A phenylalanine, the only aromatic residue in the site, sat among lysines and aliphatic side chains on a largely helical face of the target, subunit B of the aspartyl/glutamyl-tRNA(Asn/Gln) amidotransferase from an Omnitrophica bacterium. Binding was never measured; all structures and outcomes here were computed.

Target sequence: MAKDILVEMIETGKSPQEIVRQKGLSQISNSDEIEKIVDKVIEENTKSVSDFKNGKEKAIIFLVGQVMAKTKGKANPKMVNEVLRKKLSKGG

Starting binder, an 88-residue miniprotein: SRLSRRERAEVLEERIDEAVDLGLEDGPEELLEAVDELLEEYLSEERRAEVREYIEAGKRAVEEAGDDEERRIDAIFFLEGVLYAALL

Here is the predicted structure of the unmutated complex.
Amino acid sequence: MAKDILVEMIETGKSPQEIVRQKGLSQISNSDEIEKIVDKVIEENTKSVSDFKNGKEKAIIFLVGQVMAKTKGKANPKMVNEVLRKKLSKGG
Amino acid sequence: SRLSRRERAEVLEERIDEAVDLGLEDGPEELLEAVDELLEEYLSEERRAEVREYIEAGKRAVEEAGDDEERRIDAIFFLEGVLYAALL
Repeated sequence: MAKDILVEMIETGKSPQEIVRQKGLSQISNSDEIEKIVDKVIEENTKSVSDFKNGKEKAIIFLVGQVMAKTKGKANPKMVNEVLRKKLSKGG
Repeated sequence: SRLSRRERAEVLEERIDEAVDLGLEDGPEELLEAVDELLEEYLSEERRAEVREYIEAGKRAVEEAGDDEERRIDAIFFLEGVLYAALL
């Protein structure tokens, strides 16, 4: 994949992130898609979710990372943080 | 700070994007070095200690991915998210 990225960079002039984002999840332009991905991350990472709800505020850092990995950088990390905080503040 | 909060955020976002590009283009060692430089430049020692476990998790994920390119890309974006959340 890194080698393929280099070839496409040369052929198109695009940055590595643009190439990866175009090949990853399709455009994440609406909040509904982001919320579905966030729900899945919450479901899959119960320890970090529990830590956050028990007062370990920095545990959200891990969850933001997981969403960014799952979206291959297509999600806006500021929006991801906002959605995560909103969902986790509801108590579950 | 000497920059406004908005200007600082814009600079940090650009620096994080550049670090991710280094990891995708040049490989993991350059990304990991850029991560350390960003944390040292922008966070106090106390703040670095508070986020250390998450930074180390991201570094470990990048290192453990090895030649598995799918895992490596996932780990790089995991670390991007961690950097964003820790710095911004």

In the starting model, the binder's third and fourth helices lay against that phenylalanine, Phe62, and its neighbors, while the first helix reached target Val20. This binder served as the current lead at the outset.

## Design 1

Tyrosine in place of Phe77, in the binder's fourth helix, sharply lowered predicted affinity. The phenylalanine had rested against target Val20, Lys72 and Gly73. The replacement added only a hydroxyl, yet the complex could not be modelled reliably, leaving the cause unclear.

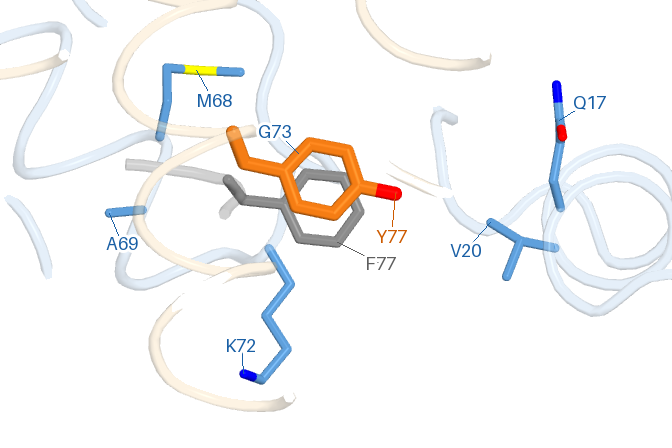
Tyrosine in place of binder Phe77 near target Val20, Lys72 and Gly73, with the old side chain gray, the new one orange and target residues blue. Each close-up shows one of several predicted models, with close polar atoms joined by dashes; the text goes by what most predictions agree on, which may be fewer bonds.

## Design 2

With glutamine in place of Glu25, tryptophan in place of Tyr54 and leucine in place of Phe78, predicted affinity was far lower. No dependable pose emerged. Glu25 had made no lasting contact, but Tyr54, in the third helix, had lain against target Lys58, Ala59, Ile61 and Phe62, and Phe78, in the fourth, against target Phe62, Gly65 and Gln66. Resizing both rings may have spoiled the fit.

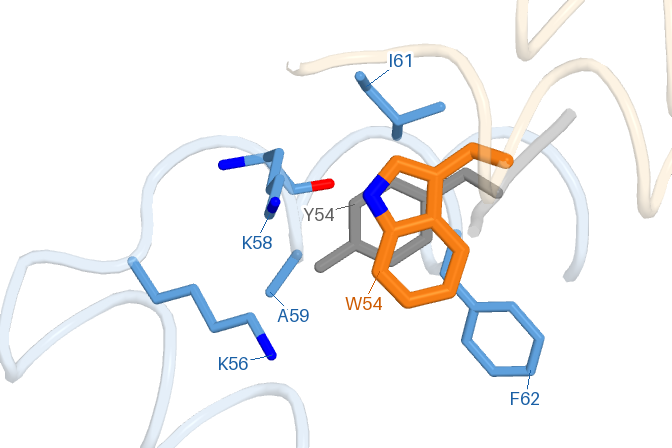
Tryptophan in place of binder Tyr54, with target Lys58, Ala59, Ile61 and Phe62.

## Design 3

The design with serine in place of Asp17, leucine in place of Phe77 and lysine in place of Tyr84 was predicted to be a worse binder than the current lead. Ser17 lost a marginal contact with target Arg21. Leu77 met target Ala69 and Lys72 but not Val20 or Gly73, and Lys84 kept target Pro77 but lost Lys78. New contacts from binder Glu70 to target Lys3 and Leu6 apparently did not compensate.

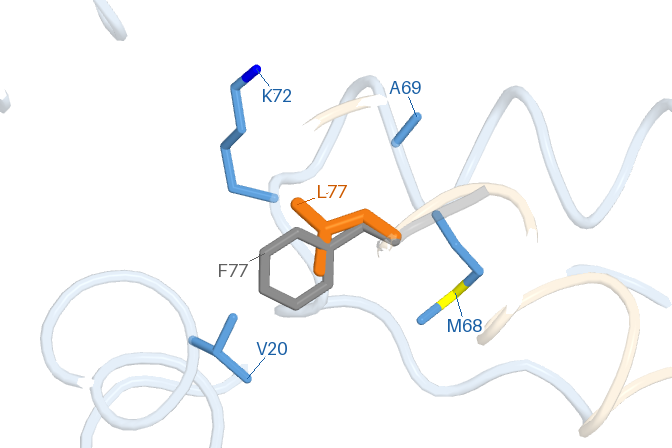
Leucine in place of binder Phe77 near target Val20, Ala69 and Lys72, with the old binder laid onto the new pose.

## Design 4

Against the current lead, leucine in place of Phe77, alanine in place of Glu80 and glutamate in place of Ala86 gave weaker predicted binding. These fourth-helix replacements came with a different pose, in which Leu77 lay on target Val64 and Asn81. Ala80 could not keep the salt bridge to target Arg21 and only grazed Ile61, a residue that position 86 no longer reached.

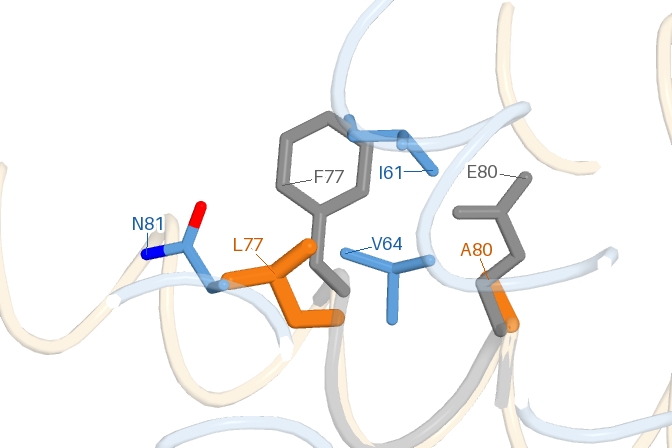
Leucine in place of binder Phe77 and alanine in place of Glu80 near target Ile61, Val64 and Asn81, with the old binder laid onto the new pose.

## Design 5

Threonine in place of Glu69 and leucine in place of Gly81, both in the fourth helix, greatly reduced predicted affinity. The binder's placement became uncertain. Glu69 had no persistent contact, whereas Gly81 had skimmed target Val64, Gly65 and Met68, where there may have been no room for leucine.

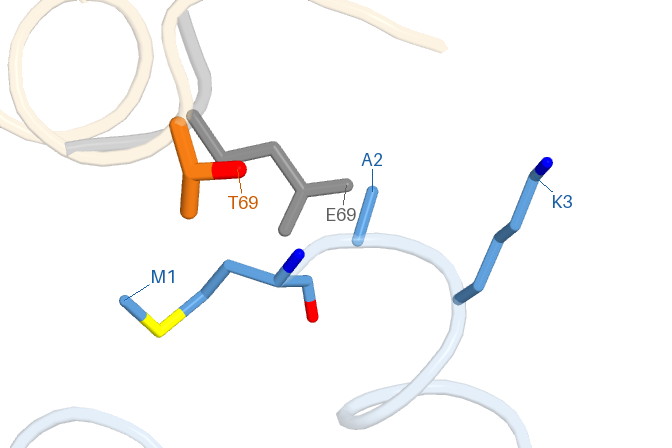
Threonine in place of binder Glu69 near target Met1, Ala2 and Lys3, with the variant laid onto the earlier pose.

## Design 6

For leucine in place of Phe77 with glutamine in place of Phe78, computed affinity was much lower. No reliable complex formed. The adjacent rings had covered the target from Phe62 to Gly73, and smaller side chains, one of them polar, probably offered too little hydrophobic surface.

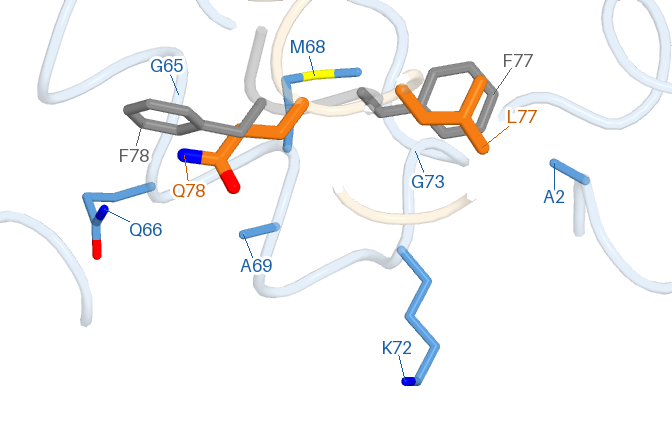
Leucine in place of binder Phe77 and glutamine in place of Phe78, with target Gly65, Gln66, Lys72 and Gly73.

## Design 7

The design carrying glutamine in place of Phe77, tyrosine in place of Gly81 and leucine in place of Val82 was predicted to bind far worse than the current lead. Its pose was unresolved. Val82 had sat against target Ile61, so enlarging both it and Gly81 may have crowded the interface, though losing the ring at 77 could also have been responsible.

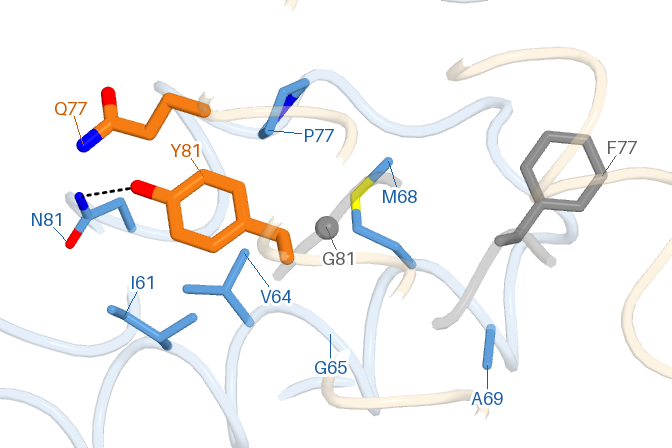
Tyrosine in place of binder Gly81 and glutamine in place of Phe77, with target Ile61, Val64, Gly65 and Met68.

## Design 8

Relative to the current lead, alanine in place of Glu18 with tyrosine in place of Phe77 gave stronger predicted binding. The pose shifted, and Tyr77 kept target Lys72 and Gly73 while leaving Val20. Position 18, in the first helix, made no sustained contact before or after. Since Tyr77 alone had fared badly, Ala18 evidently mattered, although the contacts did not show how. Both replacements were carried forward.

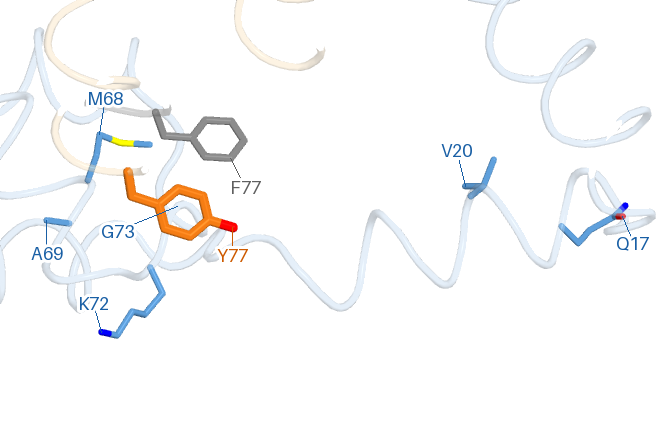
Tyrosine in place of binder Phe77, with target Val20, Met68, Lys72 and Gly73.

## Design 9

Alanine in place of Glu14, in the first helix, raised predicted affinity. The glutamate had brushed target Met1; the alanine lightly touched target Pro16 and Val20, and binder Asp21 gained a salt bridge to target Lys23. A small, uncharged side chain probably suited this nonpolar patch better. This design became the current lead.

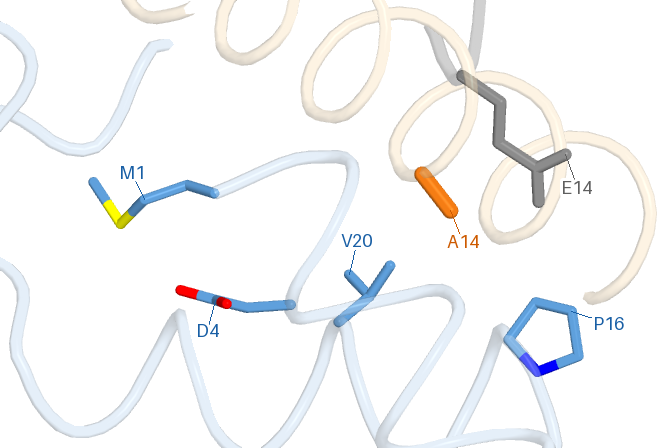
Alanine in place of binder Glu14, with target Met1, Pro16 and Val20.

## Design 10

With arginine in place of Phe78, predicted affinity was far lower. The model found no convincing pose. This single replacement suggested that the surface formed by target Phe62, Gly65 and Gln66 favored a flat, hydrophobic ring over a flexible, charged chain.

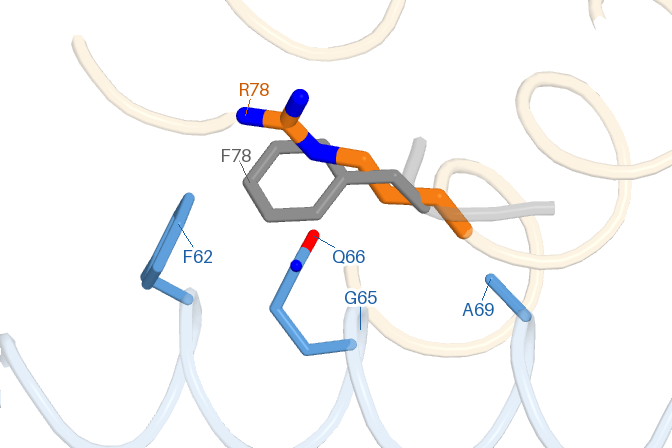
Arginine in place of binder Phe78, with target Phe62, Gly65 and Gln66.

## Design 11

The design with tyrosine in place of Glu13 was predicted to bind about as well as the current lead. Either side chain at this first-helix position only skimmed target Val20 and Lys78, with tyrosine also grazing Lys23. The salt bridge to target Lys23 passed from binder Asp21 to Asp17, seemingly an even trade. The replacement was not kept.

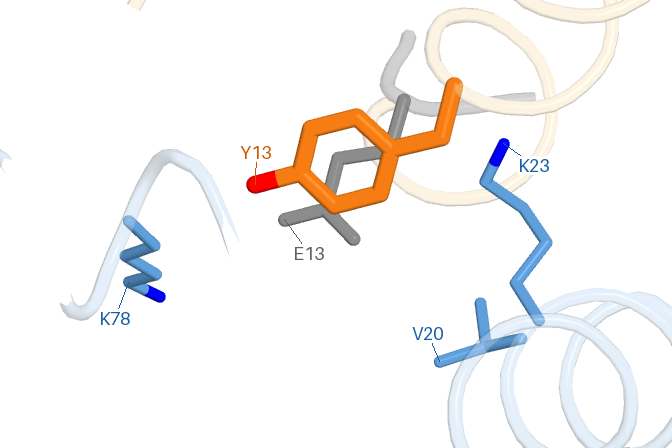
Tyrosine in place of binder Glu13, with target Val20, Lys23 and Lys78.

## Design 12

Compared with the current lead, histidine in place of Tyr54 gave much weaker predicted binding. Tyrosine had spanned target Lys58, Ala59, Ile61 and Phe62 and hydrogen-bonded to the Ala59 backbone. Histidine retained only Ile61, and the salt bridge from binder Glu53 to target Lys56 disappeared. The smaller, more polar ring was probably too short to fill the site or reach the backbone.

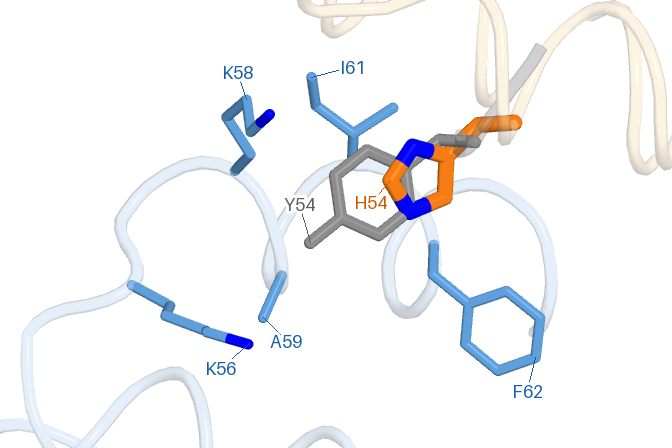
Histidine in place of binder Tyr54, with target Lys56, Lys58, Ala59, Ile61 and Phe62.

## Design 13

Glutamate in place of Asp21 and glycine in place of Ala85 steeply lowered predicted affinity. In a shifted pose, Glu21 gave up the salt bridge to target Lys23 and merely brushed Lys14. Ala85 had nestled against target Ile61 and Val64, whereas glycine, which lacks a methyl group and tends to loosen helices, hardly reached Ile61. Either loss could have contributed.

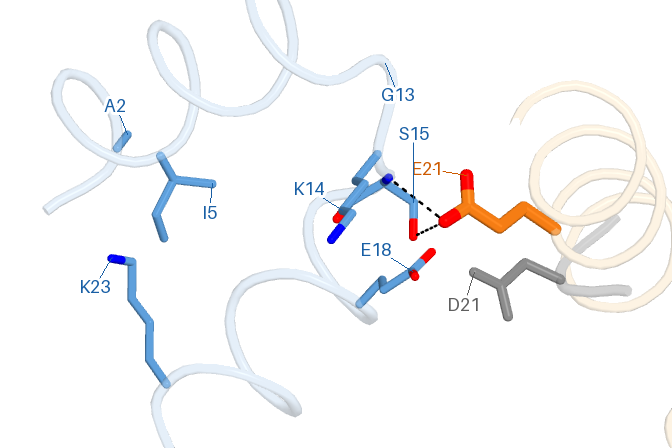
Glutamate in place of binder Asp21, with target Lys14, Glu18 and Lys23.

## Design 14

For aspartate in place of Glu13 with glycine in place of Glu53, computed affinity was lower. The binder adopted another pose, and neither new residue held a target contact. Glu13 had been peripheral, so the likelier cost was at Glu53 in the third helix, whose salt bridge to target Lys56 was lost.

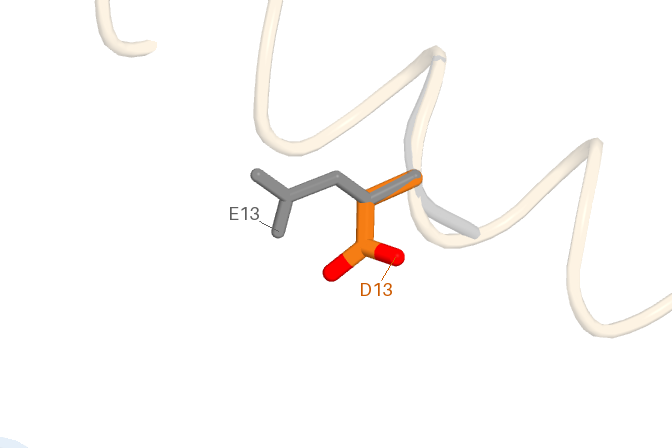
Aspartate in place of binder Glu13, with the old binder laid onto the new pose and no target residue close enough to draw.

## Design 15

The design with glutamate in place of Asp17, serine in place of Ala34 and glutamate in place of Ala49 was predicted to be a better binder than the current lead. Asp17 had only grazed target Lys23; the longer Glu17 lay along target Ile19 and Lys23 and took over the salt bridge from binder Asp21. As the pose shifted, binder Val11 settled on target Pro16, and binder Ala14 on Pro16 and Ile19. Ser34, in the second helix, just reached target Ala2, and Glu49, in the third, made no regular contact. Closer packing of the first helix plausibly explained the gain, though no replacement was isolated. All three were carried forward.

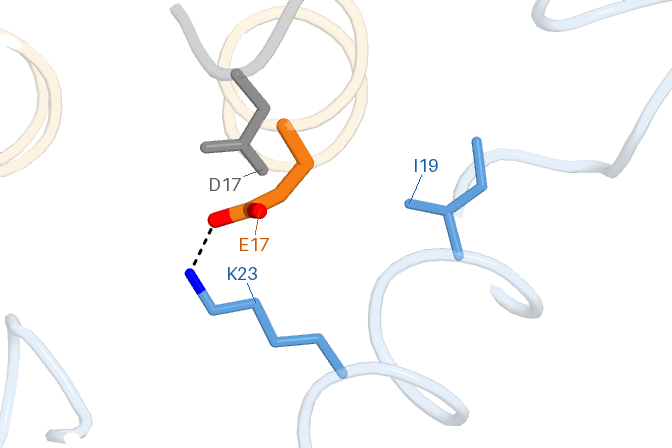
Glutamate in place of binder Asp17, with target Ile19 and Lys23.

## Design 16

Against the current lead, glutamate in place of Arg6 gave roughly equivalent predicted binding. Neither side chain at this first-helix position engaged the target, which probably explained why reversing the charge mattered little, although binder Glu17 lost contact with target Ile19. Arg6 was retained.

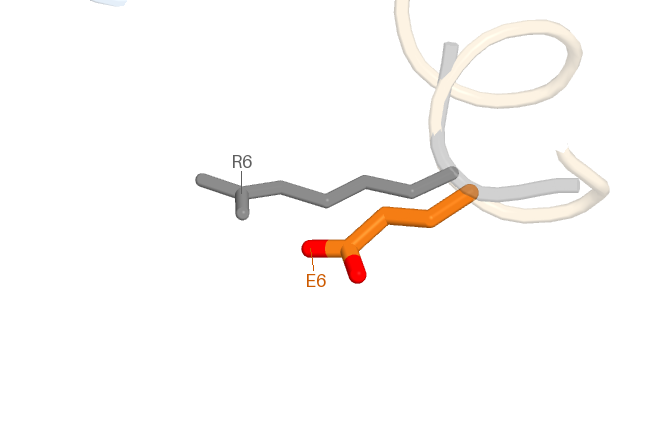
Glutamate in place of binder Arg6, with no target residue close enough to draw.

## Design 17

Glutamate in place of Phe78 and valine in place of Ala86 cut predicted affinity severely. Glu78 still touched target Gly65 and hydrogen-bonded to Gln66, but lost Phe62. Val86 pressed more fully on target Ile61 than alanine had. In line with the other replacements at 78, these gains apparently could not offset losing the ring.

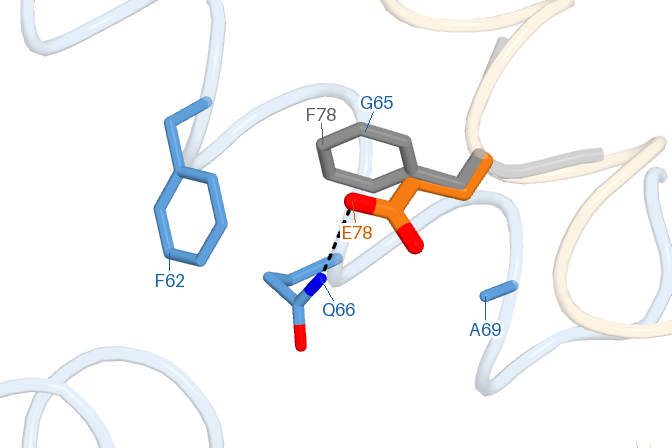
Glutamate in place of binder Phe78, with target Phe62, Gly65 and Gln66.

## Design 18

With glutamate in place of Ala18, glutamate in place of Arg47 and phenylalanine in place of Tyr77, predicted affinity was similar to that of the current lead. Glu47, in the third helix, removed a positive charge near target Lys58, and Phe77 added target Met68 to its contacts with Lys72 and Gly73. Glu18 stayed clear of the target. The pose moved, however, and binder Val11 and Ala14 lost their packing on target Pro16 and Ile19. Gains and losses may have cancelled, and these replacements were not adopted.

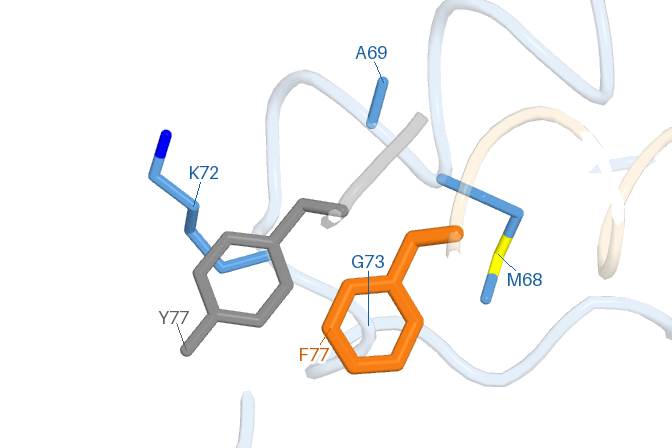
Phenylalanine in place of binder Tyr77, with target Met68, Lys72 and Gly73.

## Final design

Design 15 was the best overall, with a confidently modelled interface and far stronger predicted binding than the starting binder. It carried the replacements Ala14, Glu17, Ala18, Ser34, Glu49 and Tyr77.

Final sequence: SRLSRRERAEVLEARIEAAVDLGLEDGPEELLESVDELLEEYLSEERREEVREYIEAGKRAVEEAGDDEERRIDAIYFLEGVLYAALL

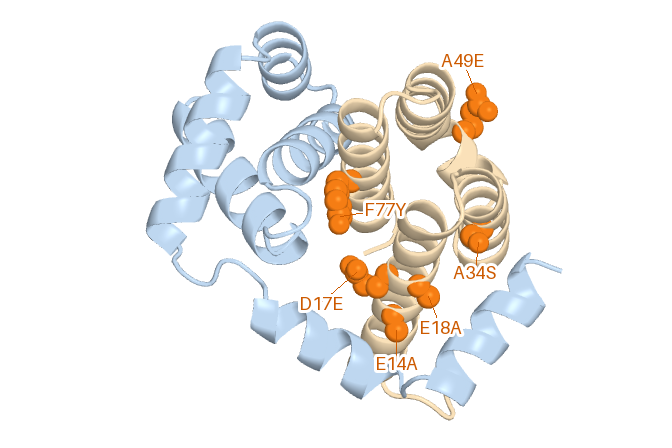
The final complex, with the target pale blue, the binder pale orange and side chains that differ from the start as orange spheres.

The predictions favored two aromatic anchors around target Phe62: binder Tyr54, which also hydrogen-bonded to the target Ala59 backbone, and binder Phe78, which covered target Gly65 and Gln66. Position 77 suited a ring against target Lys72 and Gly73, with the choice of tyrosine or phenylalanine depending on the surrounding sequence. Binder Val51, Val82 and Ala85 supplied compact hydrophobic packing around target Ile61, and binder Tyr84 covered target Pro77.

On the first helix, the models favored small nonpolar residues at 11 and 14 against target Pro16 and Ile19, and glutamate at 17. Acidic side chains paired with the target's lysines: binder Glu17 and Glu80 with Lys23, Glu53 with Lys56, and Asp74 with Lys72.

The predictions argued most directly against histidine at binder position 54 and charge at 78. Bulk at 81, glycine at 53 or 85, and non-aromatic residues at 77 also appeared unfavorable, but were tested only alongside other replacements.